# Reading the interface of a minibinder against a YezG family antitoxin

The target is a YezG family antitoxin protein from Propionibacteriales, possibly a single domain of it. The site spans the edge of a β-sheet, nearby loops and two helices, and it mixes acidic side chains with nonpolar ones.

Target sequence: MDSESNERLVAVGKALVRAAPTAWTKLELHVTGAGGMTETALDIHHPDNTIDQSGALDSDGREAVHDLRESMFQPGKGTWFNATLTLDRTGKFNAEFDYDNAPFDGVADAELLVEDQQLFPRDPANLPNWHPSANS

Starting binder, 70 residues: VRLLSPKELIYISVDNADEKQLERAKKRIEQIIEEAKKDPKYKGYKITVRLRYSKKGEKGRFKITVEKAA

This is the structural model for those sequences.
């Protein structure tokens, strides 16, 4: 991960802390994106094992997520479609990036996926079979 | 008391809030609603969608809220 991507990842972590309630055990951010479109949902795990899904990053945090995806582009490899970013209360920050599964729960507009390929090109060998640009 | 309903908050952010991107966001919102209607987790739930387009920073933003009435 290069310096810009690391800076964006740190910004997301700080935004998670800003979004946190007083009592939590884990902050879990789900991200999915293609082209110029991203979708975020924040799960806040409480000490009683309930999950509050009404949390959200602020605007700066959502922008940092969008910029993170762009900054992780590598020519020929594209960027990730899905990510899970987790911060626990011990301060452990984990980021999992998914390059292989379809964004938006598999129902993304085909034109949006083609535009993602134009912005963040993957070599044909790196296009998943479900991608509309695969074998084209 | 009873927050008997799960409440889920999803934000969709788009670059270039032009007509095409806004239509894609609208279609994604419709998909989320349709999937929520099928999911047993949300059975018997009222699905409320709040659409907020913001021009600040020249990016469109949409807010989706799914709430259970019972």
């Amino acid at each position: 991960m290069d310096s810009e991507s690391n800076e964006r990842l740190v910004a997301v972590g700080k935004a998670l802390v800003r979004a946190a309630p007083t009592a939590w055990t884990k902050l879990e951010l789900h991200v999915t994106g293609a082209g110029g479109m991203t979708e975020t949902a924040l799960d806040i795990h409480h000490p009683d094992n309930t999950i509050d899904q009404s949390g959200a990053l602020d605007s700066d945090g959502r922008e940092a997520v969008h910029d993170l995806r762009e900054s992780m582009f590598q020519p020929g490899k594209g960027t990730w479609f899905n990510a899970t970013l987790t911060l626990d209360r011990t301060g452990k920050f984990n980021a999992e990036f998914d390059y292989d599964n379809a964004p938006f729960d598999g129902v993304a507009d085909a034109e949006l996926l083609v535009e993602d390929q134009q912005l963040f090109p993957r070599d044909p060998a790196n296009l998943p079979n479900w991608h509309p640009s695969a074998n084209s | 008391v009873r927050l008997l309903s799960p409440k889920e908050l999803i934000y969709i952010s788009v670059d270039n809030a032009d007509e095409k991107q806004l239509e894609r966001a609208k279609k994604r919102i419709e998909q989320i609603i349709e999937e929520a209607k099928k999911d047993p987790k949300y059975k018997g739930y009222k699905i409320t969608v709040r659409l907020r387009y913001s021009k600040k920073g020249e990016k469109g933003r949409f807010k989706i809220t799914v709430e259970k009435a019972a």

All structures and binding outcomes here come from computation, and none has been measured. Each candidate edits the binder and is compared with the working design, the best one so far.

## Candidate 1

Q: Binder Lys7, in the first strand, pairs its backbone with target Ser54. Gln21, in the helix, grazes target Gly36, Met37 and Leu112. Rate Lys7 to Glu with Gln21 to Ile: helps, hurts, or neutral?

A: Hurts predicted binding, and no reliable pose emerges. Adding negative charge near an acidic surface may contribute, but the edits cannot be separated.

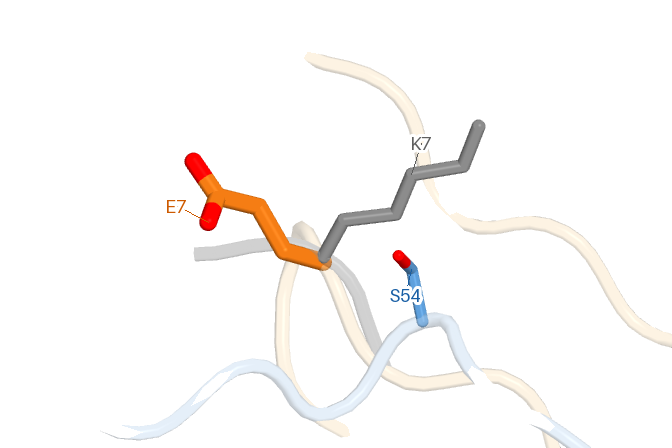
Lys7 to Glu beside target Ser54, with the old side chain gray, the new one orange and the target blue. Dashes in these pictures mark polar contacts in a single prediction; the text follows the consensus of the predictions, so the two can differ.

## Candidate 2

Q: Helix residue Arg28 lies against target Met37 and Phe104, hydrogen-bonds to the latter's backbone, and forms salt bridges with Glu39 and Asp105. Does Arg28 to Trp make a better binder?

A: No, it is predicted to be poorer, with its placement uncertain. Tryptophan cannot form those salt bridges, and nothing appears to compensate.

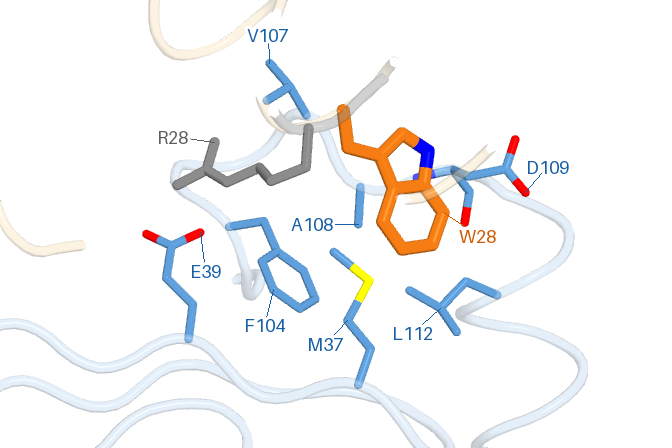
Arg28 to Trp, overlaid on the earlier pose near target Met37, Glu39 and Phe104.

## Candidate 3

Q: Loop residue Lys41 hydrogen-bonds to target Gln53. Does Lys41 to Glu make the binder stickier?

A: No, about equally sticky in the prediction, so the edit is not kept. Glu41 has no lasting contact, and binder Gln31 loses its hydrogen bond to target Val107. Both bonds seem dispensable.

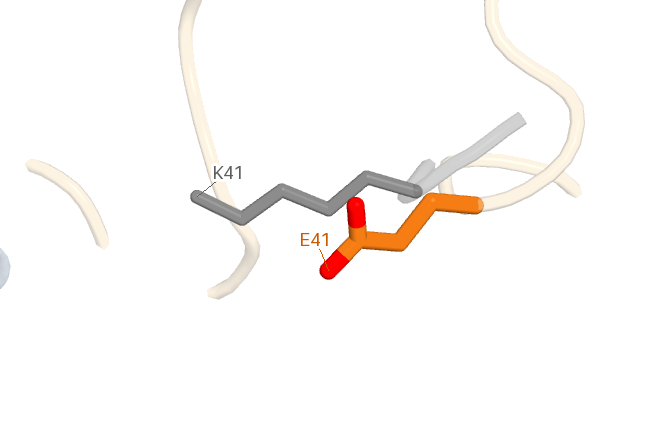
Lys41 to Glu, with the old binder overlaid on the new pose and no target residue nearby.

## Candidate 4

Q: Glu67, in the binder's third strand, has no lasting contact with the target. With Glu67 to Gln, is binding tightened or loosened?

A: Tightened, by the look of the model, and this becomes the working design. Gln67 also stays clear of the target, but binder Lys7 gains packing on target Ala41 and a salt bridge with Asp43, while binder Glu8 pairs its backbone with target Gln53. The effect is indirect, perhaps through reduced negative charge.

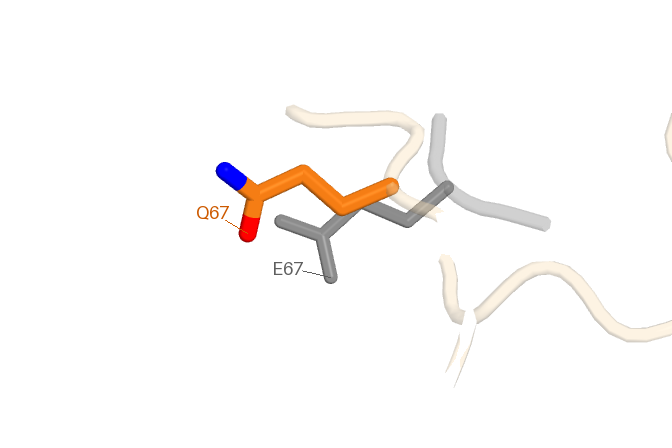
Glu67 to Gln, with no target residue close enough to draw.

## Candidate 5

Q: In the helix, Arg24 rests on target Asp109, Glu111 and Leu112 and forms a salt bridge with Glu115. Ala25 brushes target Met37. Rate Arg24 to Glu with Ala25 to His.

A: Hurts badly in the prediction, leaving no dependable pose. Glu24 would face an acidic cluster and His25 may crowd Met37; either could be responsible.

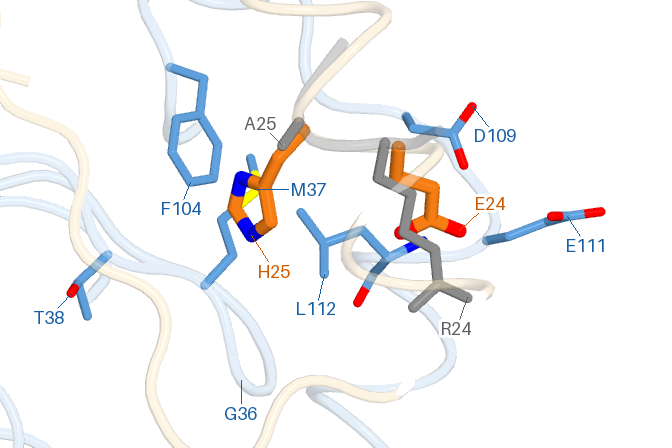
Arg24 to Glu and Ala25 to His, overlaid on the earlier pose near target Met37, Asp109 and Glu111.

## Candidate 6

Q: Loop residue Pro6 has a backbone hydrogen bond with target Gln53. Lys7 reaches target Asp43, Ala25 brushes Met37, and Arg28 bridges Glu39 and Asp105. Do Pro6 to Asn, Lys7 to Arg, Ala25 to Glu and Arg28 to Lys give a better binder?

A: No, a far poorer one is predicted, without a settled pose. Glu25 may be too large and polar beside Met37, and lysine offers fewer hydrogen bonds than arginine, but no edit is isolated.

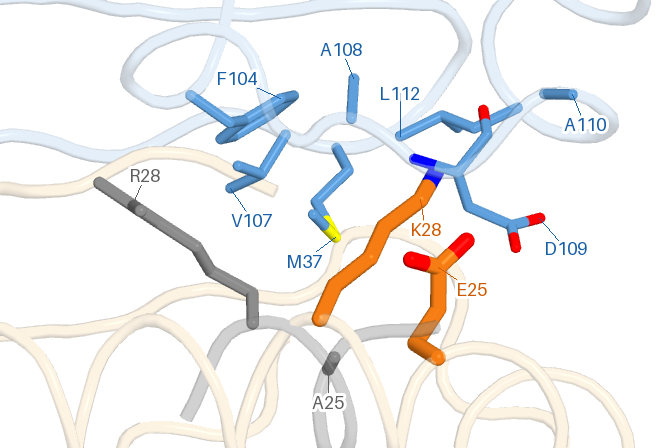
Arg28 to Lys and Ala25 to Glu, overlaid on the earlier pose near target Met37, Phe104 and Asp109.

## Candidate 7

Q: Strand residue Leu9 pairs with target Gln53 and covers Ser54 and Ala56, while Ile12 lies on target Met37 and Glu39. Arg24 and Arg28 form salt bridges from the helix. Do Leu9 to Asp, Ile12 to Met, Arg24 to Asp and Arg28 to Lys make the binder stickier?

A: No, much less sticky as modelled, and its position is unresolved. Plausibly Asp9 gives up nonpolar packing and Asp24 repels the target's acids.

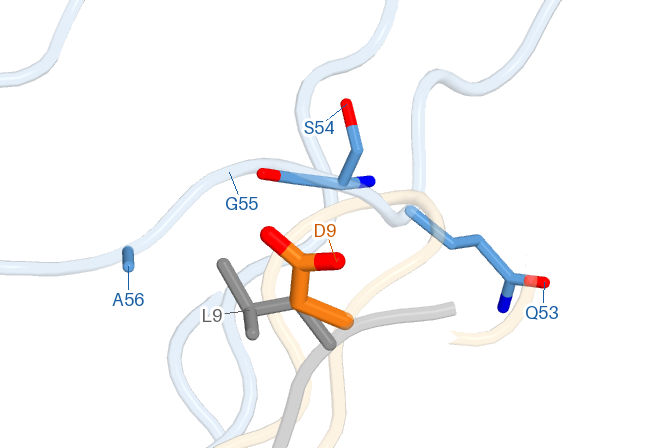
Leu9 to Asp, overlaid on the earlier pose near target Gln53, Ser54 and Ala56.

## Candidate 8

Q: Along the strand, Ile10 touches target Glu39, Tyr11 pairs with Thr40 and leans on Ala56 and Arg62, and Ser13 pairs with Thr38. Helix residue Lys27 has a salt bridge with target Asp109. With Ile10 to Leu, Tyr11 to Glu, Ser13 to Asp and Lys27 to Arg, is binding tightened or loosened?

A: Greatly loosened, by the look of the prediction, with no trustworthy pose. Losing the ring at position 11 is a plausible cause, though the other edits cloud the comparison.

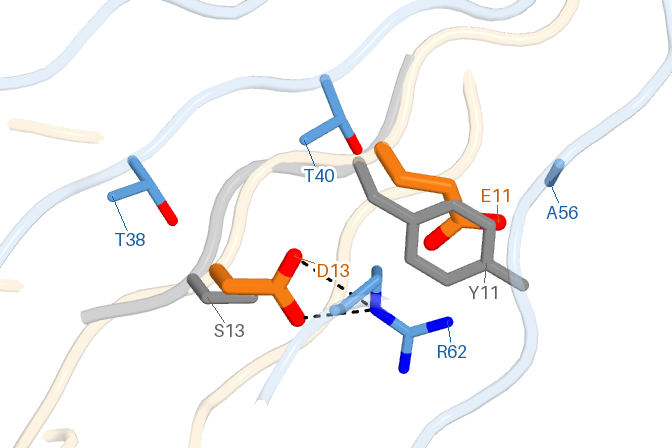
Tyr11 to Glu and Ser13 to Asp beside target Thr38, Thr40, Ala56 and Arg62.

## Candidate 9

Q: Arg28 still lies on target Met37 and Phe104 and bridges Glu39 and Asp105. Rate Arg28 to Tyr.

A: Hurts predicted binding severely, and the binder finds no clear pose. In this sequence, the ring apparently cannot make up for the lost salt bridges.

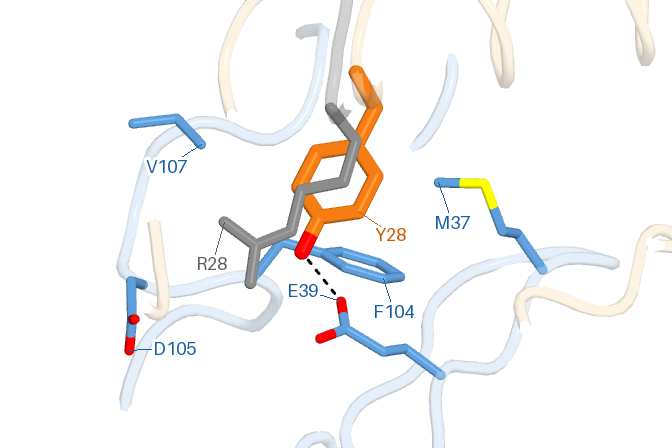
Arg28 to Tyr beside target Met37, Glu39, Phe104 and Asp105.

## Candidate 10

Q: Lys7, Lys27 and Arg28 form salt bridges with target Asp43, Asp109 and the Glu39/Asp105 pair, respectively. Ile12 covers target Met37. Do Lys7 to Arg, Ile12 to Leu, Lys27 to Leu and Arg28 to Asp make a better binder?

A: No, it is computed to be far poorer, with no convincing placement. Removing one positive charge and reversing another beside target acids is the likeliest explanation.

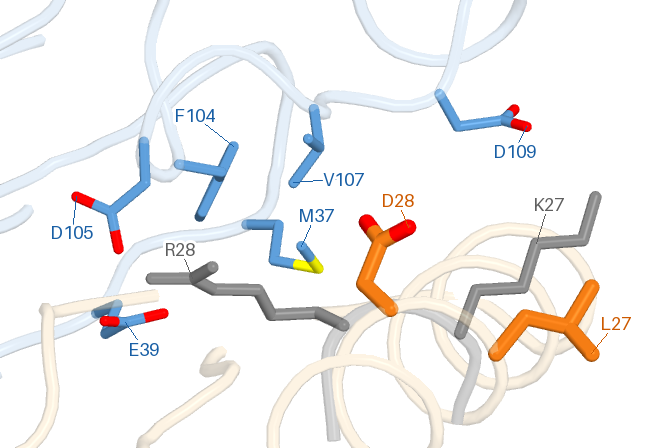
Arg28 to Asp and Lys27 to Leu, overlaid on the earlier pose near target Glu39, Asp105 and Asp109.

## Candidate 11

Q: Lys7 meets target Ala41 and Asp43, Leu9 covers Ser54 and Ala56, and Ile12 covers Met37. Helix residue Gln31 packs against target Val107. Do Lys7 to Tyr, Leu9 to Lys, Ile12 to Asn and Gln31 to His make the binder stickier?

A: No, it is expected to be much less sticky, and its pose is doubtful. Polar replacements for Leu9 and Ile12 may weaken the strand's nonpolar packing.

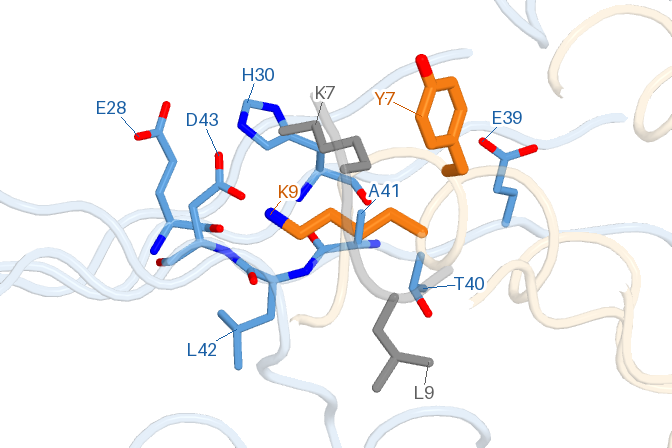
Leu9 to Lys and Lys7 to Tyr, overlaid on the earlier pose near target Thr40, Ala41 and Asp43.

## Candidate 12

Q: Tyr11 leans on target Ala56 and Arg62, and Lys27 pairs with target Asp109. With Tyr11 to Ile and Lys27 to Tyr, is binding tightened or loosened?

A: Sharply loosened in the model, with no reliable pose. Isoleucine suits strands but may not replace a flat ring against Arg62. The lost salt bridge could matter too.

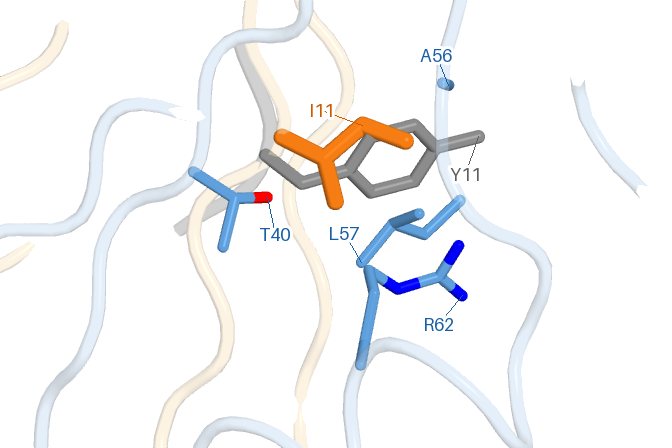
Tyr11 to Ile beside target Thr40, Ala56 and Arg62.

## Candidate 13

Q: Ile12 rests on target Met37 and Glu39. At the strand's end, Asp15 pairs with target Gly36, hydrogen-bonds to His66 and sits near the like-charged Glu70. Rate Ile12 to Phe with Asp15 to Lys.

A: Hurts greatly in the prediction, and no firm pose remains. Lys15 should relieve the repulsion, so charge alone does not explain this. Phe12 may be too bulky, or lysine may suit His66 poorly.

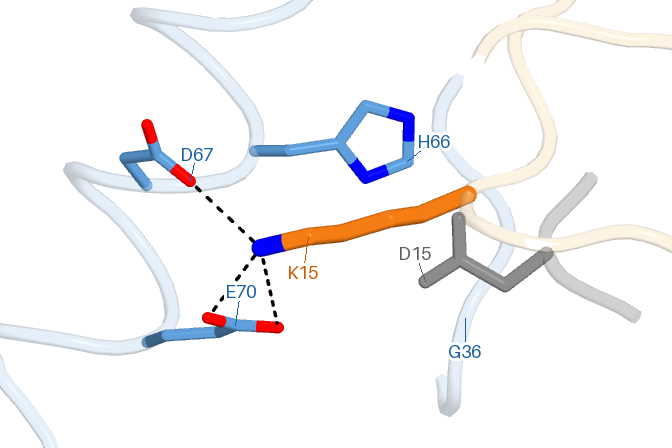
Asp15 to Lys beside target Gly36, His66 and Glu70.

## Candidate 14

Q: Pro6, just before the strand, has a backbone hydrogen bond with target Gln53. Does Pro6 to Tyr give a better binder?

A: No, a poorer one is predicted. Tyr6 only skims target Ser54. Binder Lys20 gains a salt bridge with target Glu115, but the Lys7 and Glu8 contacts gained in candidate 4 disappear. Proline's rigidity may help position this stretch.

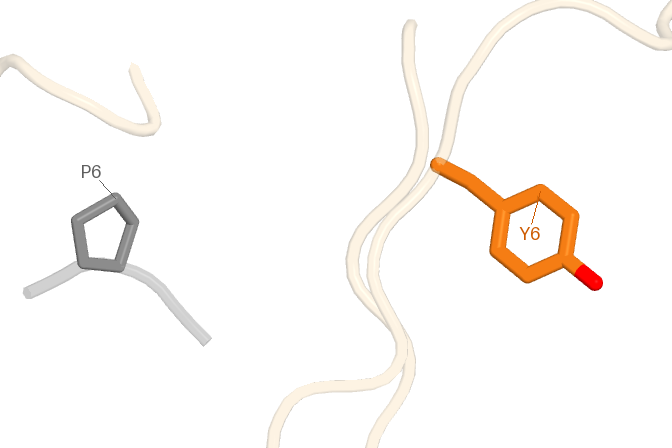
Pro6 to Tyr, with the old binder overlaid on the new pose and no target residue nearby.

## Candidate 15

Q: Loop residue Ser5 grazes target Gln53. Ile10 touches target Glu39, Tyr11 leans on Ala56 and Arg62, and Ser13 pairs with Thr38. Do Ser5 to Arg, Ile10 to Leu, Tyr11 to Phe and Ser13 to Asp make the binder stickier?

A: Yes, stickier as predicted, and all four edits enter the working design. Leu10 also reaches target Ala41, Phe11 preserves the tyrosine's contacts, and Asp13 adds a salt bridge with target Arg62. Arg5 has no lasting contact. Leu10 and Asp13 also appeared in candidate 8, which points to Glu11 or Arg27 as the trouble there, although Arg5 differs too.

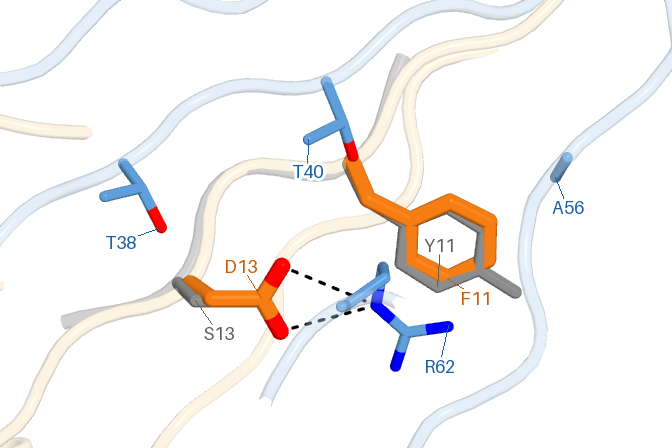
Tyr11 to Phe and Ser13 to Asp beside target Thr38, Thr40, Ala56 and Arg62.

## Candidate 16

Q: Asp15 touches target His66 near Glu70, Arg28 bridges Glu39 and Asp105, and Gln31 rests on Val107. Lys63, in the third strand, has no lasting contact. With Asp15 to Tyr, Arg28 to Tyr, Gln31 to Lys and Lys63 to Thr, is binding tightened or loosened?

A: Tightened, by the look of the model, and all four are carried forward. Tyr15 packs on target His66 without the charge repulsion. Tyr28 lies against target Met37, Glu39, Phe104 and Val107 and hydrogen-bonds to Glu39. Lys31 and Thr63 only graze the target. Binder Lys56 gains a salt bridge with target Glu63, while binder Lys20 loses one with Glu111.

Tyr28 alone was predicted to hurt in candidate 9, so its effect seems to depend on the surrounding sequence.

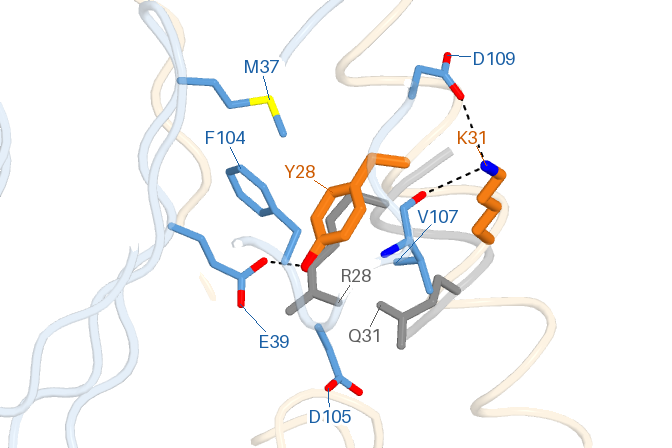
Arg28 to Tyr and Gln31 to Lys beside target Met37, Glu39, Phe104 and Val107.

## Candidate 17

Q: Lys7 touches target Ala41 and bridges to Asp43, while Gln21 now hydrogen-bonds to target Glu115. Rate Lys7 to Gly with Gln21 to Lys.

A: Helps predicted binding, giving a new working design. Lys21 forms a salt bridge with target Glu115. Gly7 makes little contact, but binder Arg5 takes over target Asp43 and binder Arg2 pairs with target Glu39. Binder Glu8 and Val14 lose some packing. Glycine may let the chain's start rearrange, though neither edit is tested alone.

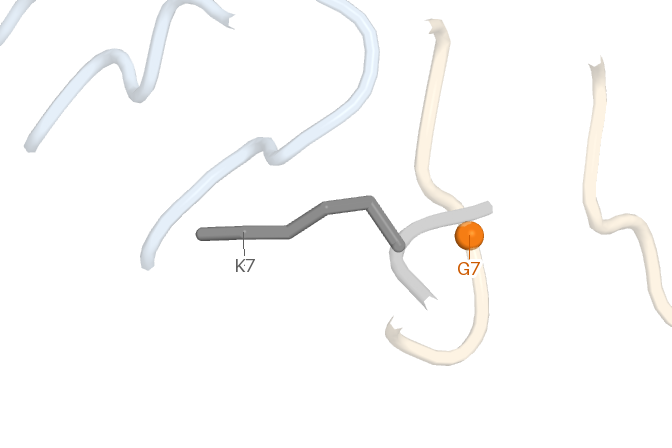
Lys7 to Gly, with the old binder overlaid on the new pose and no target residue nearby.

## Candidate 18

Q: Leu10 covers target Glu39 and Ala41, and Asp13 pairs with Arg62. Ala25 and Tyr28 both rest on target Met37, with Tyr28 also reaching Phe104 and Val107. Do Leu10 to Asn, Asp13 to Lys, Ala25 to Gly and Tyr28 to His make a better binder?

A: No, it is predicted to be far poorer, with no secure pose. Lys13 would face a like charge in Arg62, and the other edits probably reduce nonpolar packing.

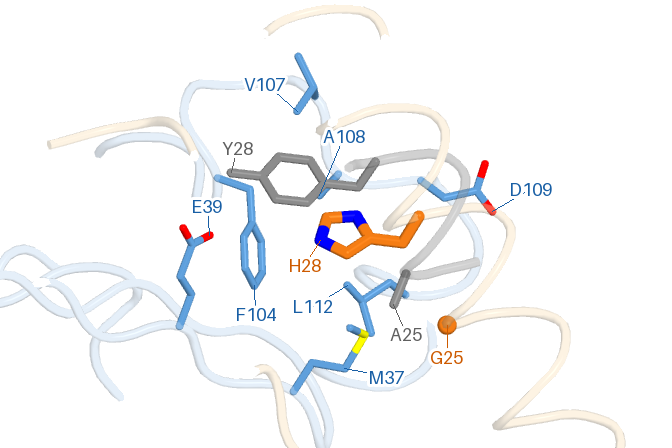
Tyr28 to His and Ala25 to Gly beside target Met37, Glu39, Phe104 and Val107.

## The final design

Candidate 17 is the best overall, combining the edits of candidates 4, 15, 16 and 17. It is predicted to bind far better than the starting design, with a confidently modelled interface.

Final sequence: VRLLRPGELLFIDVYNADEKKLERAKKYIEKIIEEAKKDPKYKGYKITVRLRYSKKGEKGRFTITVQKAA

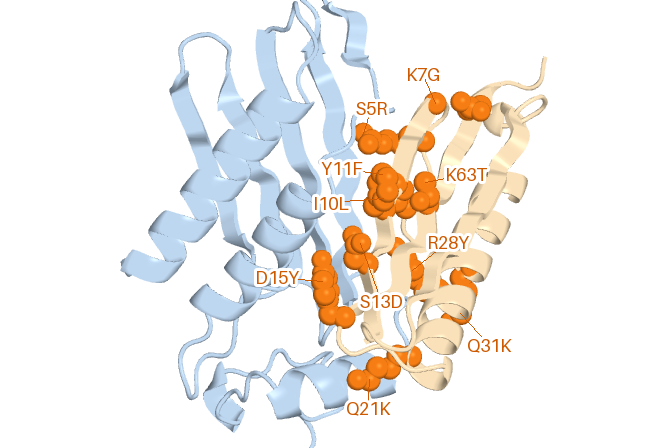
The final complex, with the target pale blue, the binder pale orange and side chains that differ from the start as orange spheres.

## What this target wants

The predictions favor a binder strand whose backbone pairs with target Gln53, Thr40, Thr38 and Gly36 through positions 9, 11, 13 and 15. They favor aliphatic side chains at 9, 10 and 12, an aromatic ring at 11 against target Ala56 and Arg62, aspartate at 13 facing Arg62, and tyrosine at 15 on His66.

On the binder's helix, they favor positive charges at 20, 21 and 24 facing target Glu111 and Glu115, and a small alanine at 25 against Met37. Position 28 takes arginine or, in the later sequence, tyrosine. Near the chain's start, they favor keeping Pro6, with arginines at 2 and 5 reaching target Glu39 and Asp43.

Designs are predicted to fare poorly with acids at 24, 25 or 28, polar residues at 9, 10 or 12, no ring at 11, or lysine at 13. These warnings come from combined edits, so they are less certain for any single position.